# Nanobody substitutions against a PadR family regulator

A surface that mixes acidic, basic and aromatic side chains poses a chemical problem: a binder must cover the nonpolar parts while meeting charges of opposite sign that lie close together. The target here, a PadR family transcriptional regulator from an unclassified Nocardioides, presented such a surface across helix, strand and loop. The binder was a nanobody, with three variable loops (CDR1 to CDR3) on a framework.

Target sequence: MERVSTSLLKVGTALLASPHSVHWGYELSRSTGVRAGTMYPILGRMLDSGWLHDGWEEPGSNGGRPPRRYYRLTEVGIAELTSLLAARSVPRSNGVKSARPQVGRA

Starting nanobody: QVQLVESGGGLAKPGGSLRLSCVATGTLSSINGMGWYRQAPGKDRELVAEILSTGYINYADSVKGRFTISRDDAKNAVYLQMSDLKSEDTAVYYCNIADFVSTRSGFRIYNYWGQGTRVTVSS

Predicted starting complex, target first:
């Protein structure tokens, strides 16, 4: 993943909210607000990078609807997305300004 | 081997309420989703409601605001509270549980179905 878009961050955040679950693309689109035309290329790049596995429902067991394709984070994907999101987080505005030197030294 | 047992169907008047229950028994790996489908005479089976392990809930447009799905993972159970029943809700209702099974190359989803419980809404 060389390019990091807002949509990538939204999809990554949704995946990390349930990092050990399988995710259906329609569900991800609805929960993130990322349209299918943007989201499925993102999922494809995550698959190509080894961040996701995909899987299918068994054919013929779906109650007459088409089988769904599901996605699940790999351990690599969890690590990479966690790192990516941490690097792009807004700095914490707390009393402990961890990157800020102490004022009033003396 | 997995068995799903539905209960709670029966006869209701328009405007009435029923609560469907479904309990899964047997060997399940990790439940991905639970749902209710229905089939009216002469029609195809259709989704009524589903609830995924992520917490995502989906309702058919025809039941939104009237039906509520819930799940109890400790009991491997899924419920459908049906309110403001209409004659169009008359159907056989089928419980569905989707089991997530890890494989060497990823995973597969296996769907299990109950035998169905009949709901009849008539004056």
């Amino acid at each position: 993943m060389e390019r990091v878009s807002t949509s990538l961050l939204k999809v990554g955040t949704a995946l990390l909210a349930s990092p050990h679950s399988v995710h259906w693309g329609y569900e991800l689109s609805r929960s993130t607000g990322v349209r299918a035309g943007t989201m499925y290329p993102i999922l494809g790049r995550m698959l190509d990078s080894g961040w996701l596995h995909d899987g299918w429902e068994e054919p013929g067991s779906n109650g007459g609807r088409p089988p769904r394709r599901y996605y699940r984070l790999t351990e690599v994907g969890i690590a990479e997305l966690t790192s990516l999101l941490a690097a792009r987080s807004v700095p914490r505005s707390n009393g402990v300004k961890s990157a800020r030197p102490q004022v009033g030294r003396a | 081997q997995v068995q799903l047992v539905e209960s709670g169907g029966g006869l209701a008047k328009p405007g009435g309420s029923l609560r469907l229950s479904c309990v899964a028994t047997g060997t399940l790996s990790s439940i991905n989703g639970m749902g209710w489908y229905r089939q009216a005479p002469g029609k195809d089976r259709e989704l009524v409601a589903e609830i995924l392990s992520t917490g995502y809930i989906n309702y058919a447009d025809s039941v939104k605001g009237r039906f509520t799905i819930s799940r109890d993972d400790a009991k491997n159970a899924v419920y459908l509270q049906m309110s403001d029943l209409k004659s169009e809700d008359t159907a056989v209702y089928y419980c569905n549980i989707a089991d997530f099974v890890s494989t060497r190359s990823g995973f597969r989803i296996y769907n299990y179905w109950g035998q169905g419980t009949r709901v009849t809404v008539s004056s």

All structures and effects were computed, and none was determined by experiment. Residues were numbered sequentially along each chain, without an antibody numbering scheme. Every substitution was made in the nanobody, on the running best, which was initially the starting design.

## The CDR loops around the target's Val22 and Glu27

The first mutant was L52V+F107L+I109T. Leu52 in CDR2 had rested on the target's Glu27, while in CDR3 Phe107 had covered a patch including the target's Val22, Tyr70 and Arg72. Ile109 had lain against the target's Glu57 and Tyr70, its backbone hydrogen-bonded to Glu58. The predicted consequence for complex formation was a large loss. No reliable pose emerged, and although each replacement offered less nonpolar surface, none could be blamed individually.

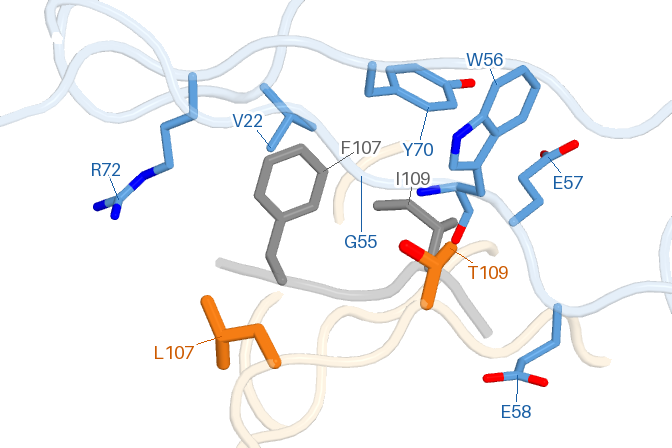
F107L+I109T overlaid on the earlier pose near the target's Val22, Glu57 and Tyr70, with old side chains gray, new ones orange and target residues blue. Each close-up shows one of several predicted models, with close polar atoms joined by dashes; some don't hold up in repeat predictions, and the text doesn't count them.

L52Y+G106H+R108Q replaced Leu52 together with Gly106, which had grazed the target's His53, and Arg108, which had formed a salt bridge with the target's Glu58. This binder was predicted to underperform the running best badly. It could not be placed with confidence; added bulk and the removed charge were both possible causes.

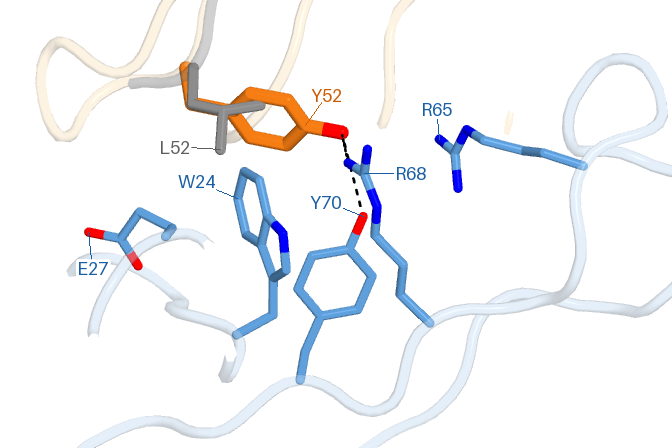
L52Y with the target's Trp24, Glu27 and Arg68.

N32R changed a CDR1 asparagine that had touched the target's Val22. Under this variant, the computed interaction was strongly disfavoured. The pose became uncertain, perhaps because a long, charged side chain could not fit beside the valine.

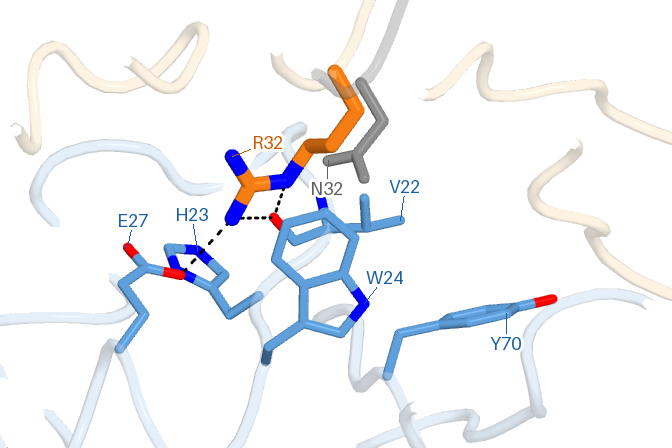
N32R with the target's Val22, His23 and Trp24.

T54K+F100Q altered Thr54 in CDR2, which had hydrogen-bonded to the target's Glu27, and Phe100 in CDR3, which had leaned on the target's Val22 and Arg72. All told, the mutant was predicted to bind far more weakly. Without a dependable pose, the effects of the longer lysine and the missing ring could not be separated.

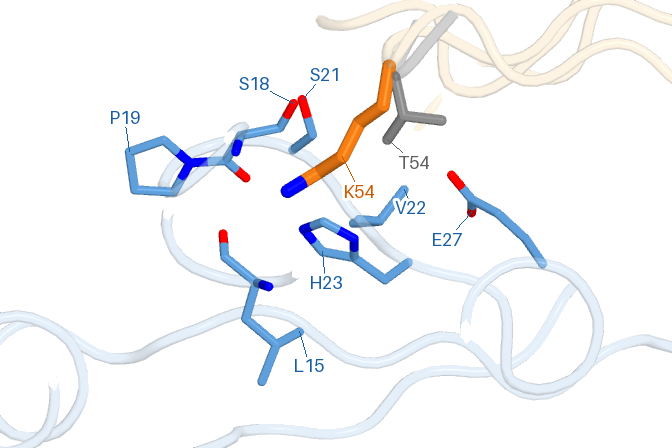
T54K overlaid on the earlier pose near the target's Ser18, His23 and Glu27.

N32G+L52V shortened the side chains facing the target's Val22 and Glu27, respectively. The computed result was a loss. Gly32 made no steady contact and Val52 scarcely reached Glu27. The binder's Phe100 and Ile109 gained packing elsewhere, but apparently too little to compensate.

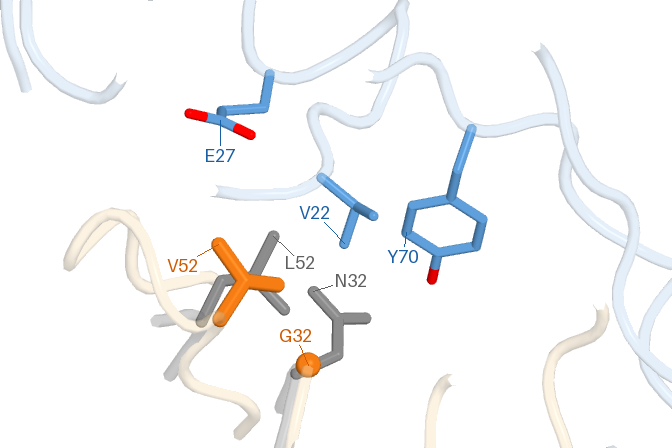
N32G+L52V with the target's Val22, Glu27 and Tyr70.

## CDR3 along the target's Glu57 and Tyr70

I109R put a charge in place of the isoleucine lying on the target's Glu57 and Tyr70. The mutant was predicted to fall far short of the running best. No convincing complex formed, suggesting that a compact nonpolar side chain mattered more here than a possible pairing with the glutamate.

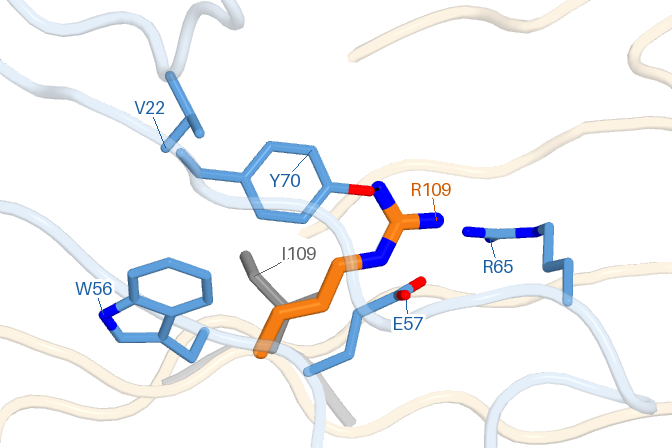
I109R with the target's Val22, Glu57 and Tyr70.

N111K replaced a CDR3 asparagine that had hydrogen-bonded to the target's Glu57 and Asn62 and touched Ser61. The modelled interaction was disfavoured. Lys111 formed a salt bridge with Glu57 but also approached the target's Arg65 and Arg68, and the binder's Thr54 lost its packing on Glu27. Repulsion from the arginines probably outweighed the new ion pair.

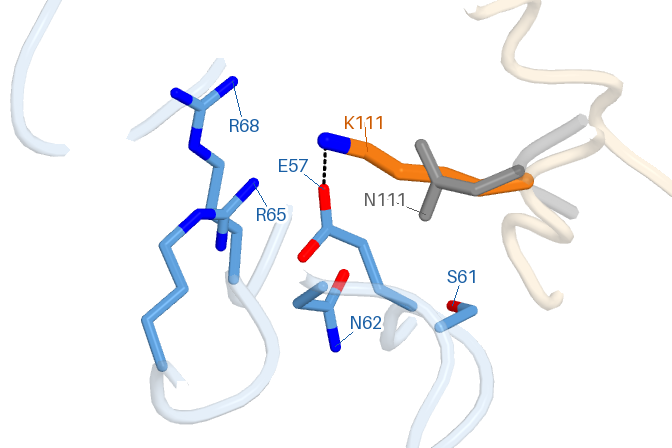
N111K with the target's Glu57, Arg65 and Arg68.

F107N+I109R made both CDR3 side chains on the target's Tyr70 polar. Overall, much weaker binding was predicted. The model found no trustworthy pose, as with I109R alone, so little could be learned about Asn107.

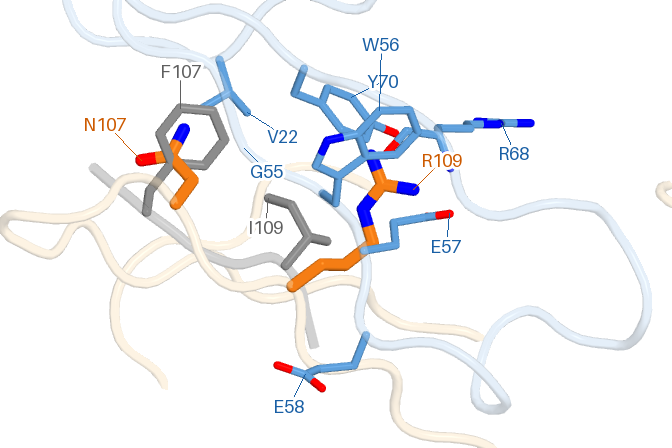
F107N+I109R overlaid on the earlier pose near the target's Val22, Glu57 and Tyr70.

Y56P+I109F changed Ile109 along with Tyr56 in CDR2, which had lain across the target's Tyr26, Glu27 and Arg30. The expected effect on complex formation was a large loss. The placement was unresolved. Proline removed a broad ring and restricted the backbone, while phenylalanine added bulk, and either might have been responsible.

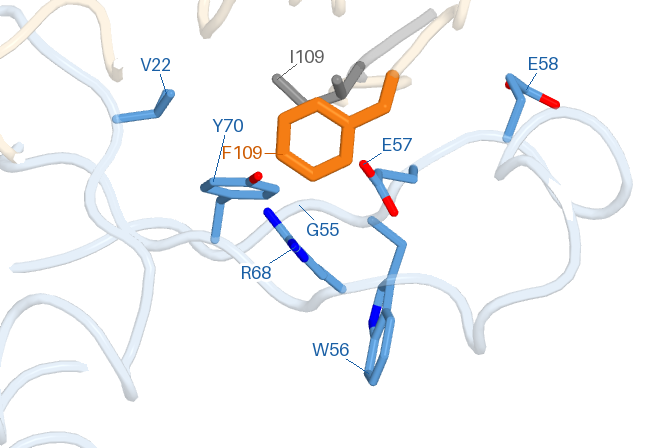
I109F overlaid on the earlier pose near the target's Val22, Glu57 and Tyr70.

## CDR1 and CDR2 beside the target's helix

T54F exchanged the threonine hydrogen-bonded to the target's Glu27 for an aromatic ring. This binder underperformed the running best in the prediction. Phe54 touched the target's Ser18, Ser21, His23 and Glu27 but lacked the hydrogen bond. The largely polar site seemed to gain little from broader nonpolar contact.

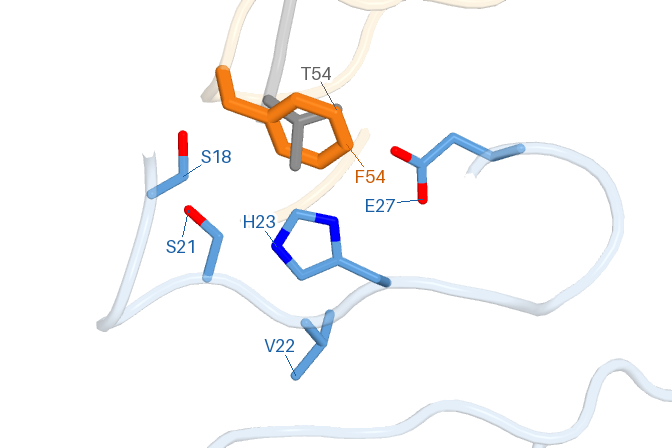
T54F with the target's Ser18, Ser21, His23 and Glu27.

T54D placed an acid at the same position beside the target's Glu27. Interaction was predicted to be heavily disfavoured. No pose was well supported, plausibly because the carboxylates repelled each other.

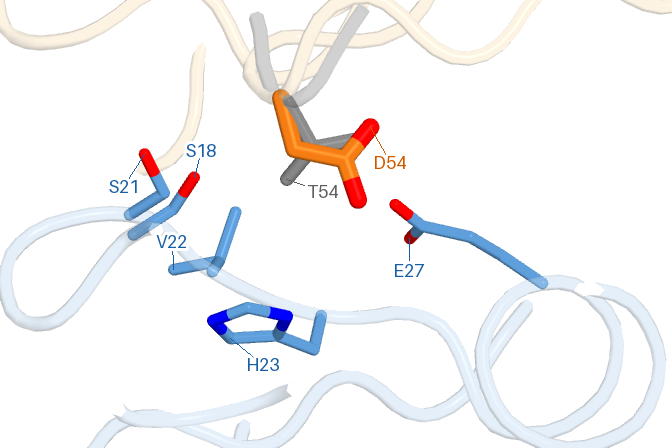
T54D overlaid on the earlier pose near the target's Ser21, His23 and Glu27.

E50H+F100Y replaced Glu50 in CDR2, the salt-bridge partner of the target's Arg68, and added a hydroxyl to the ring on the target's Val22 and Arg72. Taken together, these gave far weaker computed binding. The complex was too uncertain to show whether the lost charge or the added hydroxyl was the cause.

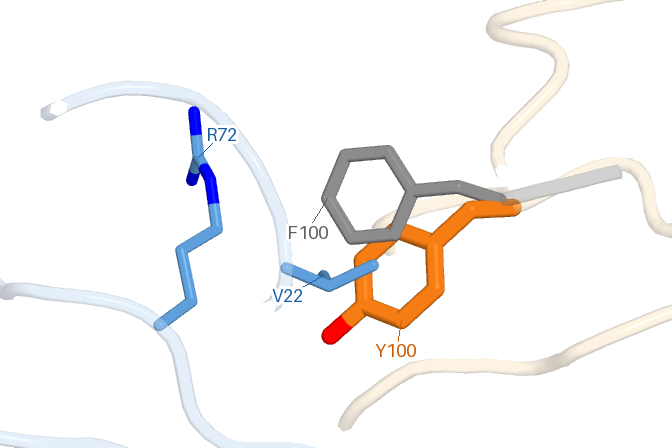
F100Y overlaid on the earlier pose near the target's Val22 and Arg72.

N32S shortened the asparagine on the target's Val22. The predicted consequence was a gain, and this mutant became the running best. Ser32 kept the contact, while the binder's Glu50 gained a hydrogen bond to the target's Tyr26 and Thr54 reached the target's Ser18. The binder's Phe107 withdrew from Val22, His53 and Asp54. A smaller side chain may have let the loops settle differently while still touching the target, which glycine had not steadily done.

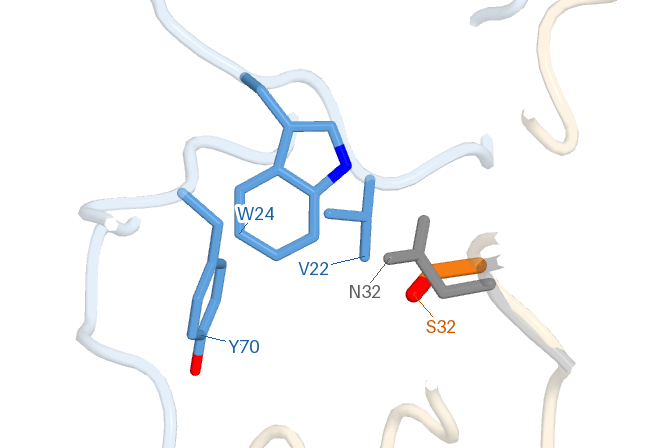
N32S with the target's Val22, Trp24 and Tyr70.

## The charged flanks and the target's Trp24

N58D+F107Y+Y110R altered both CDR2 and CDR3. Asn58 had only brushed the target's Arg30, Phe107 now made a backbone hydrogen bond with the target's Tyr70, and Tyr110 had rested on the target's Glu58. The mutant was predicted to outbind the running best and replaced it. Asp58 formed a salt bridge with Arg30, Arg110 took over the bridge to Glu58 from the binder's Arg108, and Tyr107 kept the backbone bond. The binder's Ile109 gained a backbone bond to the target's Trp56, although Tyr37 and Tyr56 lost hydrogen bonds to the target's Arg65 and Arg30. Charge pairing was a likely benefit, but no substitution was tested alone.

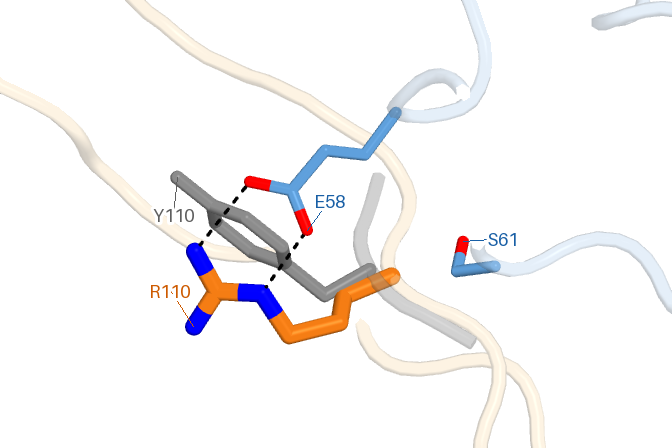
Y110R with the target's Glu58 and Ser61.

L52R gave a positive charge to the position resting on the target's Glu27. Under this variant, the predicted interaction was greatly disfavoured. Arg52 made no salt bridge with Glu27 and instead lay on the target's Trp24, close to Arg68. As with Lys111, a neighbouring like charge was the probable penalty.

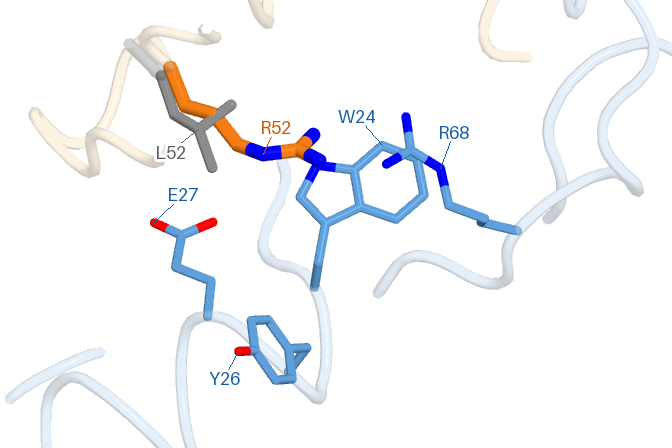
L52R with the target's Trp24, Glu27 and Arg68.

I109F was then made alone. By this stage Ile109 nestled among the target's Val22, Trp24, Glu57 and Tyr70, with backbone bonds to Trp56 and Glu58. All told, the variant was expected to bind much more weakly. Phe109 retained only the packing on Trp24 and Glu57, and its backbone bonds disappeared, as did the salt bridge from the binder's Arg110. Despite some new polar contacts elsewhere, the larger ring appeared to have pried CDR3 from the target's strand.

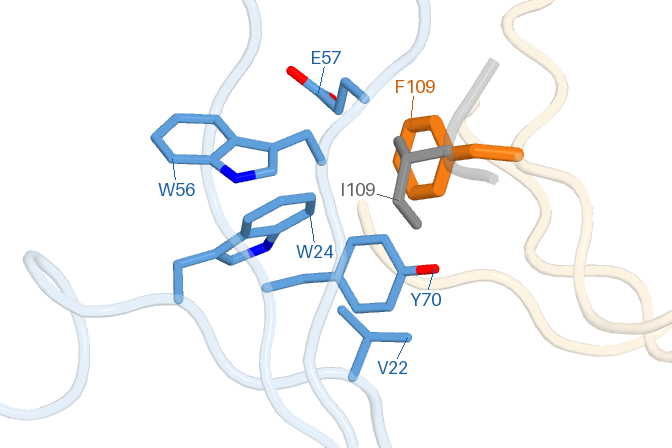
I109F with the target's Val22, Trp24, Trp56, Glu57 and Tyr70.

L52P+F100S+Y107G removed the leucine on the target's Glu27, the phenylalanine on Val22, Tyr70 and Arg72, and the tyrosine whose backbone bond reached Tyr70. The calculation indicated a large loss. No credible pose remained, which could have reflected reduced packing, altered loop shapes or both.

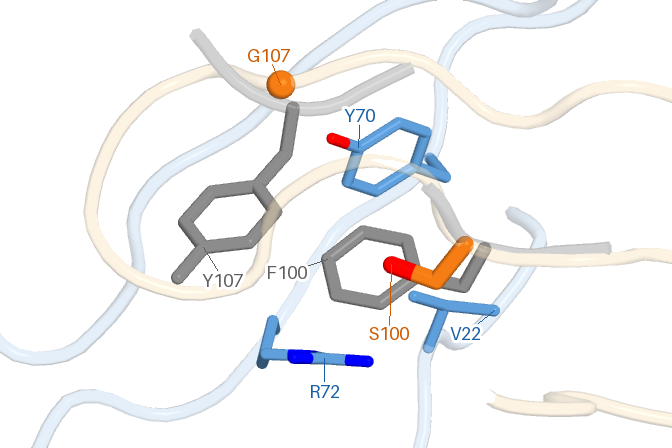
F100S+Y107G with the target's Val22, Tyr70 and Arg72.

R108M+N111Y replaced Arg108, now only skimming the target's Trp56 and Tyr70, and Asn111, hydrogen-bonded to the target's Glu57, Ser61 and Asn62. This binder was predicted to outperform the running best and was carried forward. Met108 rested on the target's Glu58. Tyr111 hydrogen-bonded to both Glu57 and Arg68, kept the backbone bond with Ser61, and packed along that loop. The binder's Ser32 and Leu52 gained contact with the target's Trp24, while Thr54 lost its hydrogen bond to Glu27. A neutral hydroxyl probably suited the mixed charges better than lysine had, though the two substitutions were not separated.

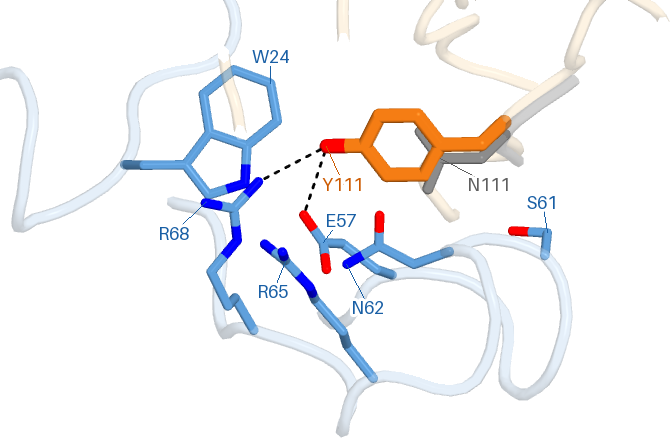
N111Y with the target's Glu57, Ser61, Asn62 and Arg68.

## The complete interface

The best design overall carried N32S+N58D+F107Y+R108M+Y110R+N111Y. It had a confidently modelled interface and was predicted to bind far better than the starting nanobody.

Final nanobody: QVQLVESGGGLAKPGGSLRLSCVATGTLSSISGMGWYRQAPGKDRELVAEILSTGYIDYADSVKGRFTISRDDAKNAVYLQMSDLKSEDTAVYYCNIADFVSTRSGYMIRYYWGQGTRVTVSS

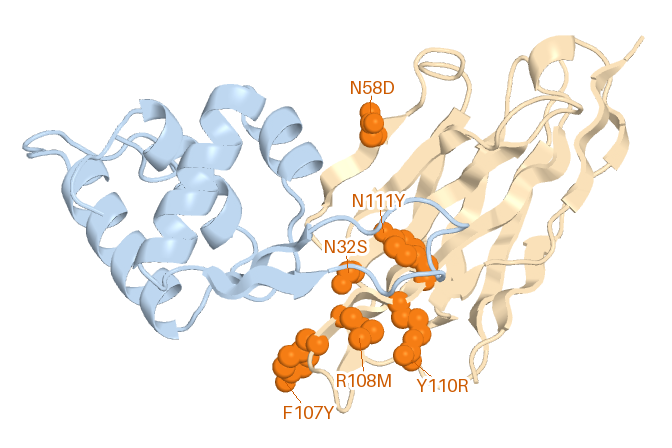
The final complex, with the target pale blue, the binder pale orange and side chains that differ from the start as orange spheres.

The predictions favoured a CDR3 held against the target's strands by backbone hydrogen bonds. At its centre, binder position 109 called for a compact hydrophobe, with isoleucine preferred over arginine or phenylalanine. Phe100 covered the target's Val22, Tyr70 and Arg72, and Leu52 covered Trp24 and Glu27. The binder's Glu50 and Tyr56 met the target's helix, and framework residues Arg45 and Trp113 held the loop from Ser61 to Gly63, although none of these four was varied alone.

Around this core, the models favoured small, neutral, polar side chains at binder positions 32 and 54. The combinations that gained placed an acid at 58 opposite the target's Arg30, a base at 110 and methionine at 108 on the target's Glu58, and a neutral hydrogen-bonding ring at 111. The predictions argued against bulk at 32, 54 and 109, an acid at 54, and positive charge at 52 or 111, where the target's glutamates had Arg68 close by.